# Fitting a helical minibinder to bacterial TsaE

The chemical problem at this site on TsaE, a bacterial tRNA threonylcarbamoyladenosine biosynthesis protein, is that greasy and polar groups sit side by side. Leucine, isoleucine and valine side chains lie among asparagines, acidic residues and exposed backbone. A binder has to cover the nonpolar patches while compensating any polar group that it strips of water.

The target sequence is: MEIECNSVEETQKFAFEFSKNIEMGSIISLNGDLGAGKTTFAQGFARGMGIKQHVGSPTFKLVSEYHGENMKLFHVDCYRLSGINDFLNMGGENLLLSESGVCLFEWASIIEGVLPINTIIIDFIRFKDNSNKRLIKISGTD

The 92-residue starting binder is: SKKEELEKAKKKAKGFKEIAKKSKDEEFRQLYVQALLLHKLATKAPKPSKKDKEILKKARKDFKKLKKKSNLTEGQRELIEIILEIIEVALN

Predicted structure:
Amino acid sequence: MEIECNSVEETQKFAFEFSKNIEMGSIISLNGDLGAGKTTFAQGFARGMGIKQHVGSPTFKLVSEYHGENMKLFHVDCYRLSGINDFLNMGGENLLLSESGVCLFEWASIIEGVLPINTIIIDFIRFKDNSNKRLIKISGTD
Amino acid sequence: SKKEELEKAKKKAKGFKEIAKKSKDEEFRQLYVQALLLHKLATKAPKPSKKDKEILKKARKDFKKLKKKSNLTEGQRELIEIILEIIEVALN
């Protein structure tokens, strides 16, 4: 599935609606460069789950936990990890095995070898000729 | 029953828990986690979807290919065999 978004508001609106159809226990990987829209998507997604708290990038922590209306959101930023062993040494597999919520991973290529084979992949692509435009590619869903 | 066979396979995998926690073999640790994640998928309530079964068929192909590598450690081979057991039970 592919969708074009031309603003922060469009990205957040799409993420809001997308969150309404996500199954408990889902693992979602947000892929893209810095500024590509990953945190913007996470904010809209969290709002769709009924989360009122501000959702920002976890600058110095691995995981932020939020309580939605029906399930938890685990927002995970792998940027500071050196590899899979760092993630596992912190008990990160417990997030992957959790059935109490949904995980949104940023920079998850660092831990690719332990991601579930049914991970939902969301790629954020910028356009050279339009800095406000994003292409969002989603795979791993029906 | 499928439930009994899947639980037996999970118990075999969990026997590696303490070894995996202490191991520096990243591939072994990855295989341990993947065995548990595949069990989670195979026991999904109320049952694995049609898409989940297609994912399991792809995983079967990939892990059969991995099993043929000549440089596997004994622990890695054992975990790959448990993974394939989980997948075969789930697909039959």
């Amino acid at each position: 599935m592919e969708i074009e978004c031309n603003s922060v508001e469009e990205t957040q609106k799409f993420a809001f609606e997308f969150s309404k159809n996500i199954e408990m226990g889902s693992i979602i990987s947000l892929n893209g460069d810095l500024g590509a829209g990953k945190t913007t998507f996470a904010q809209g997604f969290a709002r769709g789950m009924g989360i009122k708290q501000h959702v920002g990038s976890p600058t110095f922590k691995l995981v932020s936990e939020y309580h939605g209306e029906n399930m938890k959101l685990f927002h995970v930023d792998c940027y500071r990890l050196s590899g899979i062993n760092d993630f596992l040494n912190m008990g990160g597999e417990n997030l992957l095995l959790s059935e109490s919520g949904v995980c949104l991973f940023e920079w998850a290529s660092i831990i690719e070898g332990v991601l579930p084979i049914n991970t939902i992949i969301i790629d954020f692509i910028r356009f050279k000729d339009n800095s406000n435009k994003r292409l969002i590619k989603i795979s791993g869903t029906d | 029953s499928k439930k009994e066979e899947l639980e037996k396979a999970k118990k075999k995998a969990k026997g590696f828990k303490e070894i995996a926690k202490k191991s520096k073999d990243e591939e072994f640790r990855q295989l341990y986690v993947q065995a548990l994640l595949l069990h989670k998928l195979a026991t999904k309530a109320p049952k694995p979807s049609k898409k989940d079964k297609e994912i399991l068929k792809k995983a079967r192909k990939d892990f059969k290919k991995l099993k043929k590598k000549s440089n596997l450690t004994e622990g890695q081979r054992e975990l790959i065999e448990i993974i394939l057991e989980i997948i075969e039970v789930a697909l039959n």

All structures and outcomes here are computed rather than measured, with each effect taken from a comparison of predicted interfaces. Every swap is made in the binder, and each design is built on and compared with the best one so far, which I call the reference.

## Helix 2 and the central face of the site

L36F may render the binder far less potent at binding TsaE than the starting reference. L36, on binder helix 2, rests against target L97. Phenylalanine keeps the hydrophobic character, but the variant has no reliable predicted placement on the target. A plausible reading is that a broad, rigid ring does not fit the space leucine occupies.

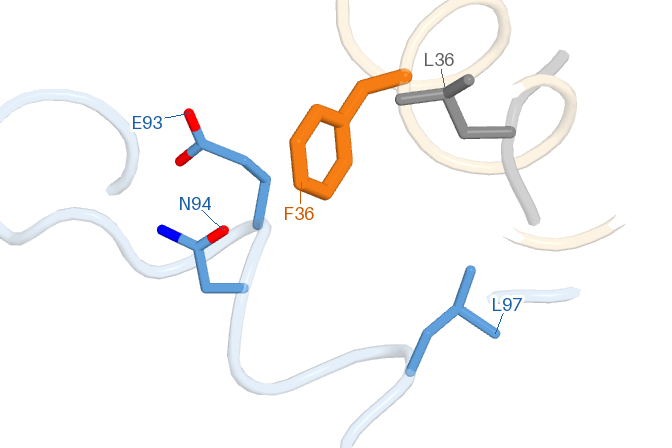
The L36F swap, with the old side chain in gray, the new one in orange, and target E93, N94 and L97 in blue. Only one of the repeated predictions is pictured each time, with dashes for its possible hydrogen bonds; the text follows the consensus of the predictions, so the two can differ.

Set against the reference, the K40V variant is predicted to be far inferior at binding. Binder K40, a turn further along helix 2, hydrogen-bonds to the backbone of target L96 and S98 and lies against L97. Valine has neither the reach nor a side-chain donor, which may be why no convincing complex emerges.

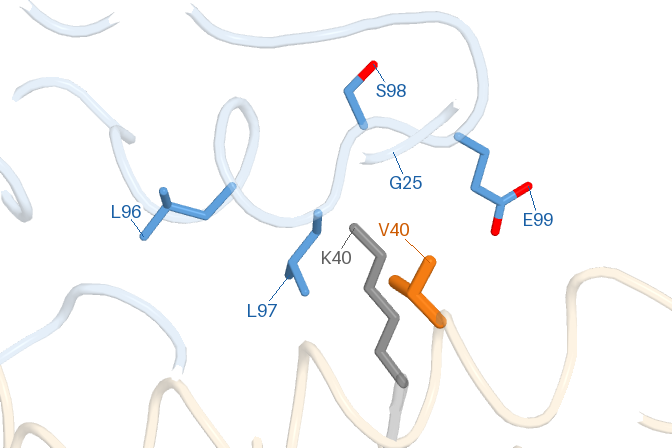
K40V beside target G25 and the stretch from L96 to E99.

What V33Y and L41Y together produce is much weaker predicted binding. In the reference, binder V33 meets target E93 and V114, while binder L41 covers target I117. The design cannot be positioned with confidence. Tyrosines may crowd this face of helix 2, though either swap could be responsible.

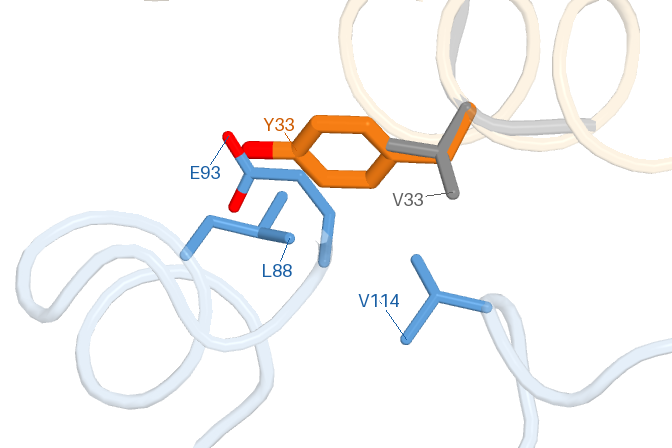
V33Y near target L88, E93 and V114, with the variant laid onto the earlier design's pose.

Q30F is expected to leave the binder far less potent than the reference. Binder Q30 sits on helix 2 against target I84, G113 and V114, a largely nonpolar patch. A hydrophobic replacement is chemically reasonable, so the ring's size or shape may be the trouble, but the modelled complex is too uncertain to confirm that.

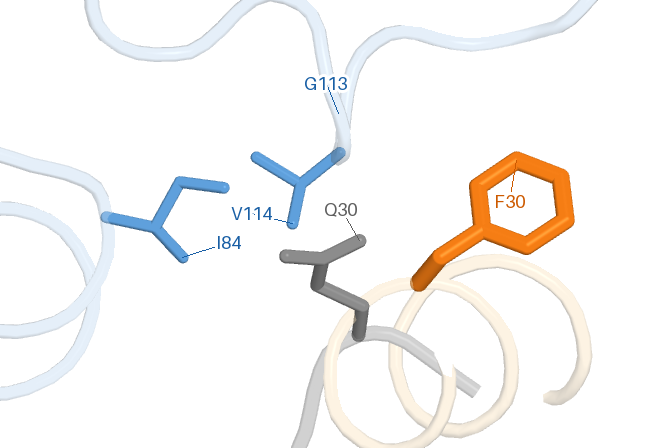
Q30F next to target I84, G113 and V114.

The Q34Y variant also comes out far inferior in modelled binding. The amide of binder Q34, in the middle of helix 2, hydrogen-bonds to the backbone of target G113 and L115. Tyrosine probably cannot reproduce that geometry with a hydroxyl at the far end of a ring, and no dependable binding mode appears.

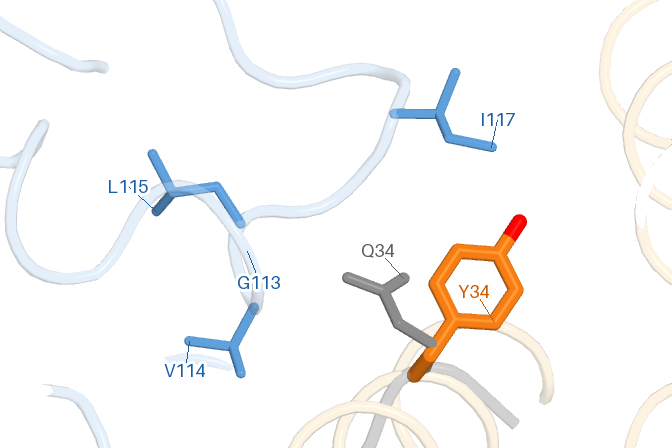
Q34Y alongside target G113, V114, L115 and I117.

K40Y yields much weaker computed binding. Tyrosine offers length and a hydrogen-bond donor, yet this design has no trustworthy placement either. The backbone of target L96 and S98 seems to suit lysine's charged tip and flexible stalk much better than a stiff, neutral phenol.

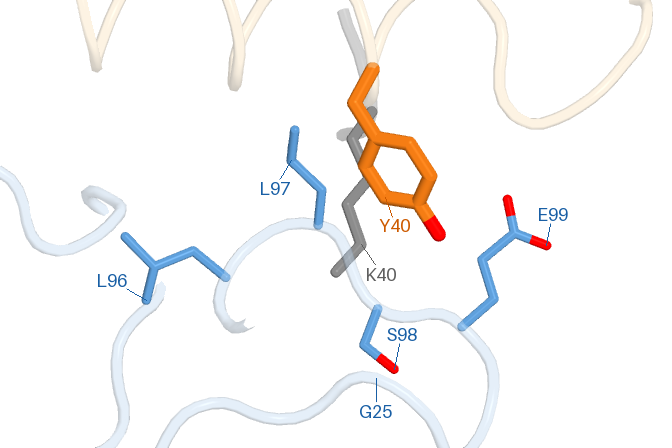
K40Y with target G25, L96, L97, S98 and E99.

K40E may likewise make the binder far less potent. Glutamate cannot donate lysine's hydrogen bonds to the target backbone, and it would bring negative charge near target E99. Again the complex is unresolved. Since valine and tyrosine also fare badly, losing lysine's interactions is a more general explanation than repulsion. The starting design remains the reference.

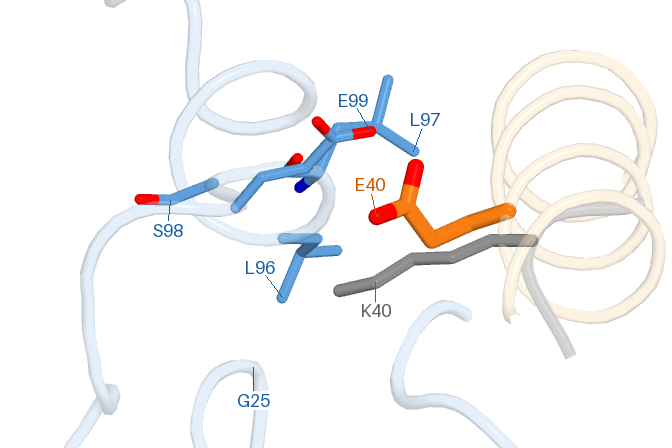
K40E facing target G25 and residues L96 through E99.

Compared with the reference, the Q30I variant shows far superior predicted binding. Binder I30 keeps glutamine's contacts with target I84 and V114 and gives up G113. Elsewhere, binder E26 gains a hydrogen bond to target N85 and binder K51 gains one to the backbone of target T141, while binder V33 loses touch with target V114. A compact, branched hydrocarbon probably covers this patch without the cost of burying an amide or accommodating a ring. Q30I is carried forward.

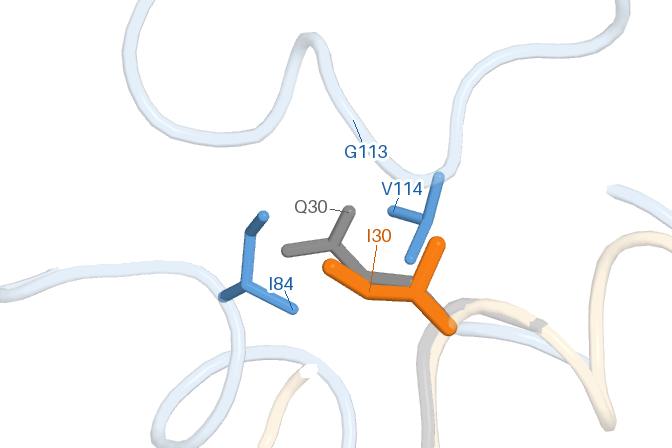
Q30I against target I84, G113 and V114.

## The target loops and the binder's outer surface

What L41I with K44H produces is weaker predicted binding. At this end of helix 2, binder residue 41 shifts from target I117 to the polar N118. Binder K44 forms a salt bridge with target E23, whereas the shorter, mostly neutral histidine only grazes it. Binder E26 also loses its hydrogen bond to target N85, and binder K51 its packing against target T141. Either swap could account for the decline, and neither is kept.

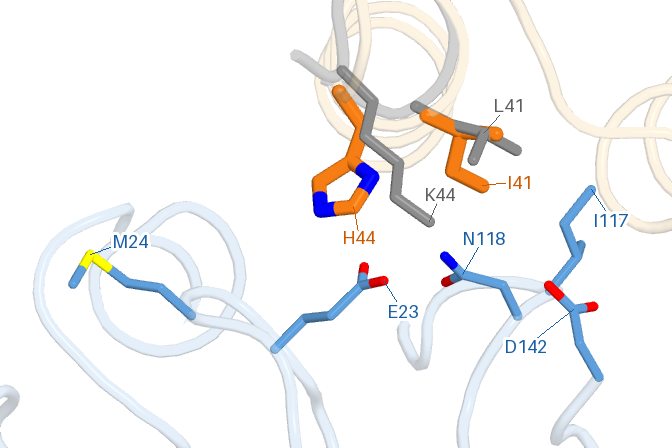
L41I and K44H among target E23, M24, I117, N118 and D142.

K51R with I55L, both on helix 3, may render the binder more potent than the reference. Arginine moves the backbone hydrogen bond from target T141 to G140 and lies along G140, T141 and D142. Leucine keeps isoleucine's contacts with target I117 and N118, and binder L41 now reaches N118 too. The broad guanidinium group may suit the end of the target chain, or leucine may sit better in the helix. Their effects are not separated, and both enter the reference.

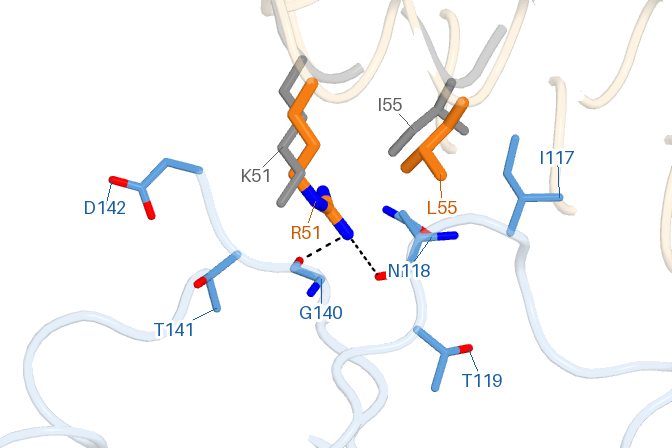
K51R and I55L near target I117 to T119 and G140 to D142.

The variant carrying I19E and E78K is predicted to be superior to that new reference in binding. Binder position 19 is on helix 1 and position 78 on helix 4, and neither holds a lasting contact with TsaE before or after. The contacts therefore do not explain the gain, although an effect on the binder's own fold or charge distribution is possible. Both swaps are carried forward.

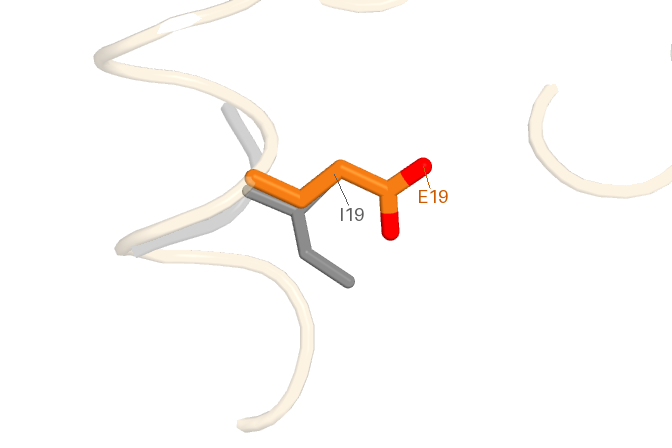
I19E on the binder, with no target residue close enough to be drawn.

## The hydrophobic center, asparagine edge and periphery

Combining I30M and L37W gives weaker modelled binding. Binder M30 touches target G113 and V114 but leaves I84. Binder L37 spans target L96, L97 and P116, whereas tryptophan lies along L115, P116 and I117 and hydrogen-bonds to the V114 backbone.

Binder V33 picks up target L88, but binder E26 and Q34 lose their hydrogen bonds to target N85 and L115 respectively, and binder L38 parts from target I117. The new contacts apparently do not repay the ones displaced, so the reference stands.

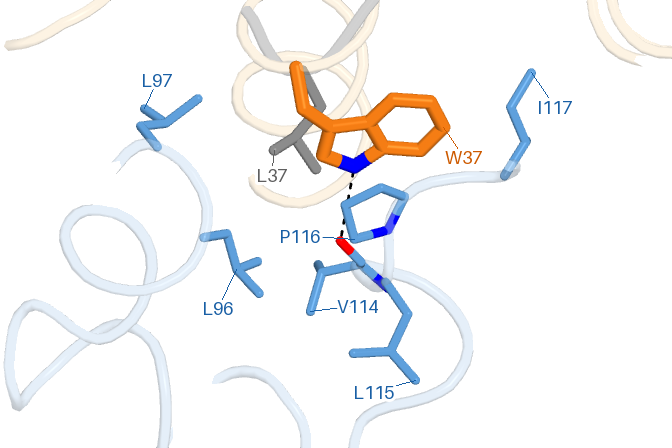
L37W amid target L96, L97 and V114 through I117.

R29V may make the binder less potent at binding TsaE. Binder R29, early in helix 2, hydrogen-bonds to target N85 and N89 and leans on L88. Valine only brushes target I84, N85 and L88. Binder E26 also loses its hold on N85, and binder I30 slips from target V114 to G113. This suggests that arginine both reaches the asparagines and helps to seat its neighbors, and it stays in the reference.

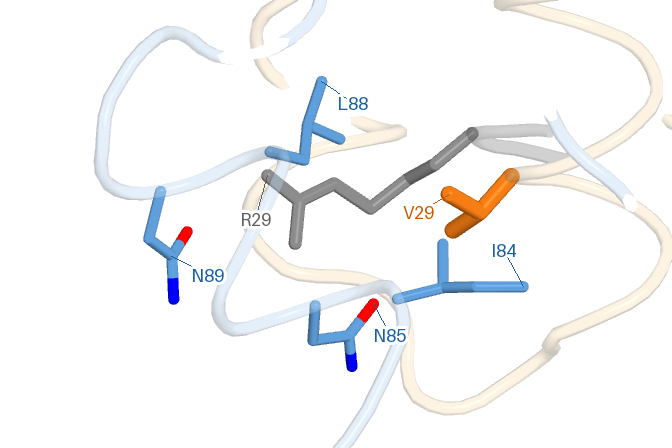
R29V opposite target I84, N85, L88 and N89.

When the K47E and K69E variant is set against the reference, its predicted binding is about the same. Both positions lie in binder loops and have no persistent target contact with either charge. Binder K40 stops nestling against target G25, a contact the reference has by this stage, with little apparent cost. The swaps seem tolerated but are not adopted.

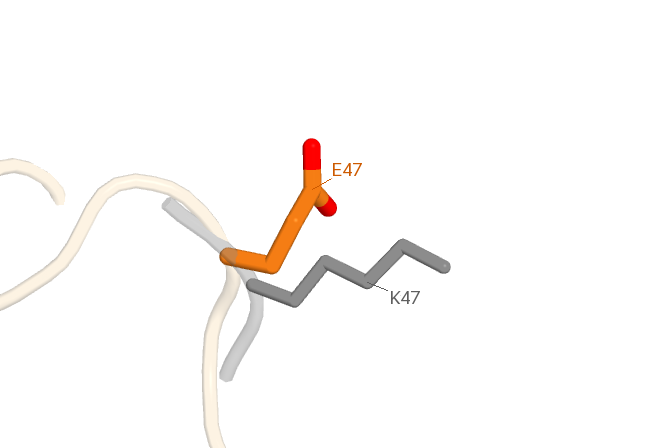
K47E on the binder, with no target residue near enough to show.

What R29A and L55P produce together is much weaker computed binding. Alanine touches target I84 but gives up arginine's hydrogen bonds to the target asparagines. Proline keeps target I117, loses N118 and may well distort helix 3.

The edge of the interface rearranges, with target N85 bonding to the backbone of binder A20 and S23, and binder E26 turning from N85 to the backbone of target I84. Binder V33 also leaves target E93. The replacement hydrogen bonds seem a poor trade, and the pair is dropped.

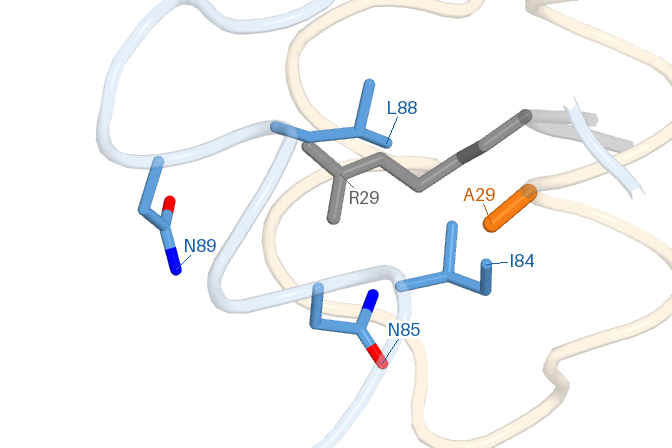
R29A with target I84, N85, L88 and N89.

R29A paired with R51S is expected to leave the binder far less potent. Alanine hardly reaches target I84 and L88. Serine hydrogen-bonds to target D142, but lacks the long side chain that lies against G140 and D142 in the reference. Target N85 exchanges binder E26 for the backbone of binder A20 and K21. That K21 also meets target L88, while binder I30 loses target V114. Shortening both arginines plausibly loosens both ends of the interface, though their shares are unknown.

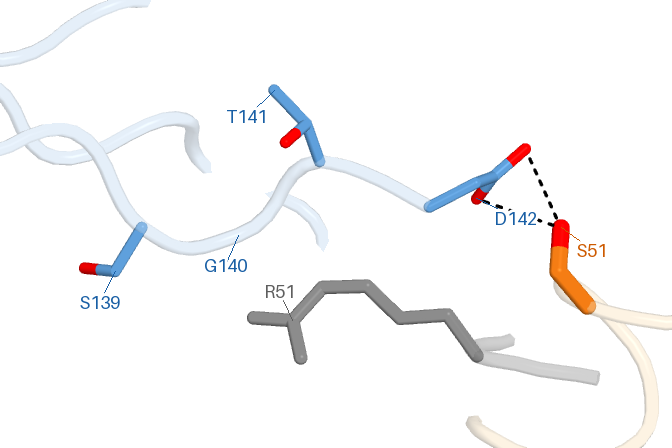
R51S beside target S139, G140, T141 and D142.

The E26F and Q34N variant is far inferior to the unchanged reference in predicted binding. Phenylalanine, near the start of helix 2, touches target N85 and N89 but cannot make glutamate's hydrogen bond to N85. Asparagine, a methylene shorter than glutamine, still bonds to the backbone of target G113 but misses L115. Binder R29 also loses its bond to target N85, and binder K40 its packing against target G25 and L97. Both swaps remove polar contacts, so both may contribute.

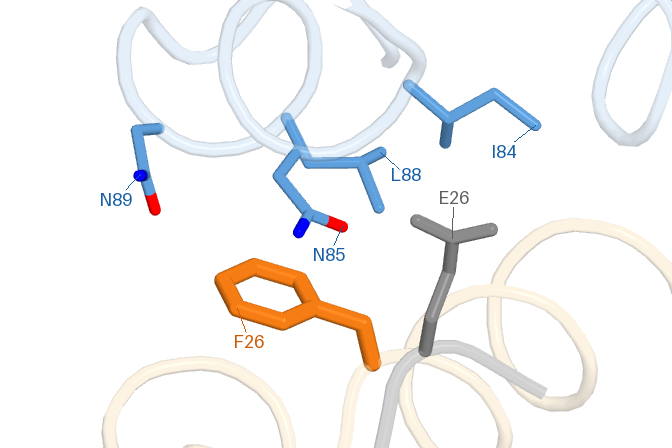
E26F near target I84, N85, L88 and N89.

E26D with L36V produces much weaker modelled binding, although each swap only trims a carbon. Aspartate retains the hydrogen bond to target N85 but loses glutamate's close fit against I84 and N85. Valine still touches target L97, while binder K40 loses both its packing and its backbone hydrogen bond at target G25. These modest changes only partly explain so large a drop, but side-chain reach may matter at either position. Neither swap is kept.

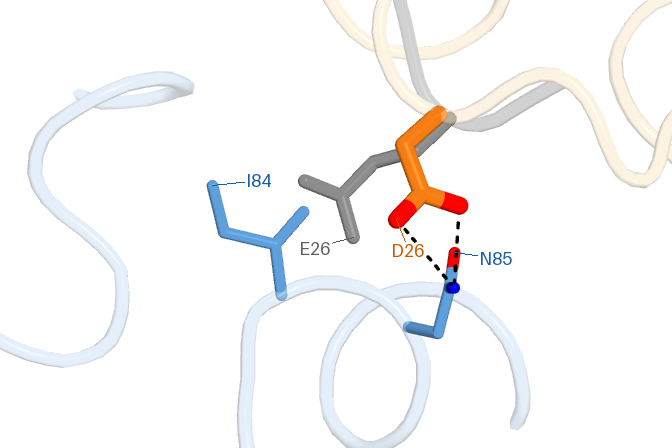
E26D next to target I84 and N85.

I30V with L37F may render the binder less potent than the reference. Valine preserves the contacts with target I84 and V114. Phenylalanine keeps target P116 and adds N118, but abandons L96 and L97. Binder Q34 switches a backbone hydrogen bond from target G113 to V114, and binder L38 and K40 lose their packing with target I117 and G25 respectively. Like tryptophan, the ring appears to pull position 37 away from the target leucines, though both aromatic designs also alter position 30.

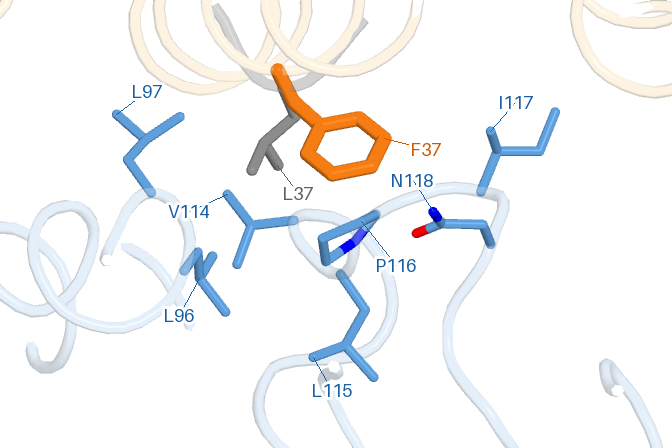
L37F among target L96, L97 and V114 through N118.

## The interface as a whole

The best design overall carries I19E, Q30I, K51R, I55L and E78K. It is predicted to bind far better than the start, and its interface is modelled with confidence.

Its sequence is: SKKEELEKAKKKAKGFKEEAKKSKDEEFRILYVQALLLHKLATKAPKPSKRDKELLKKARKDFKKLKKKSNLTEGQRKLIEIILEIIEVALN

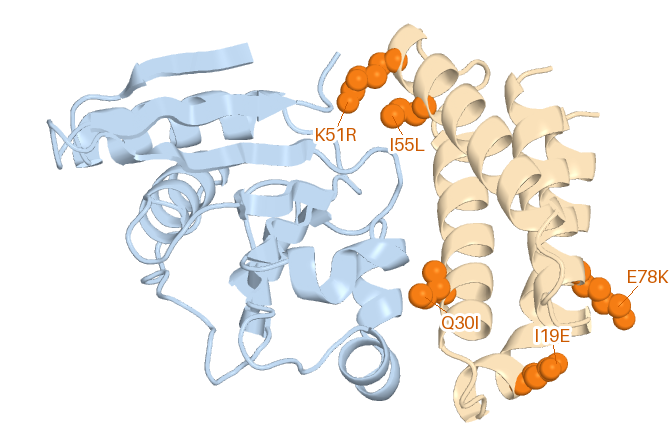
The whole final complex, with the target in pale blue, the binder in pale orange and the side chains that differ from the start as orange spheres.

The predictions favor an aliphatic face on binder helix 2. The clearest preference is for isoleucine at position 30, against target I84 and V114. Binder V33, L36, L37, L38 and L41 continue that face over target E93, L96, L97, P116 and I117.

Around it, the predictions favor long polar side chains. Binder E26 and R29 engage the target asparagines, binder Q34 and K40 bond to exposed target backbone, and binder K44 pairs with target E23. Single swaps support R29, Q34 and K40, while the case for E26 and K44 rests on combined ones. On the binder's other helices, R51 with L55 is favored as a pair along the target's terminal residues and I117 loop, as is E19 with K78 away from the interface.

What the predictions argue against is placing aromatic rings on the contact face of helix 2, shortening the side chains that reach polar partners, replacing binder K40 and, probably, putting proline in helix 3.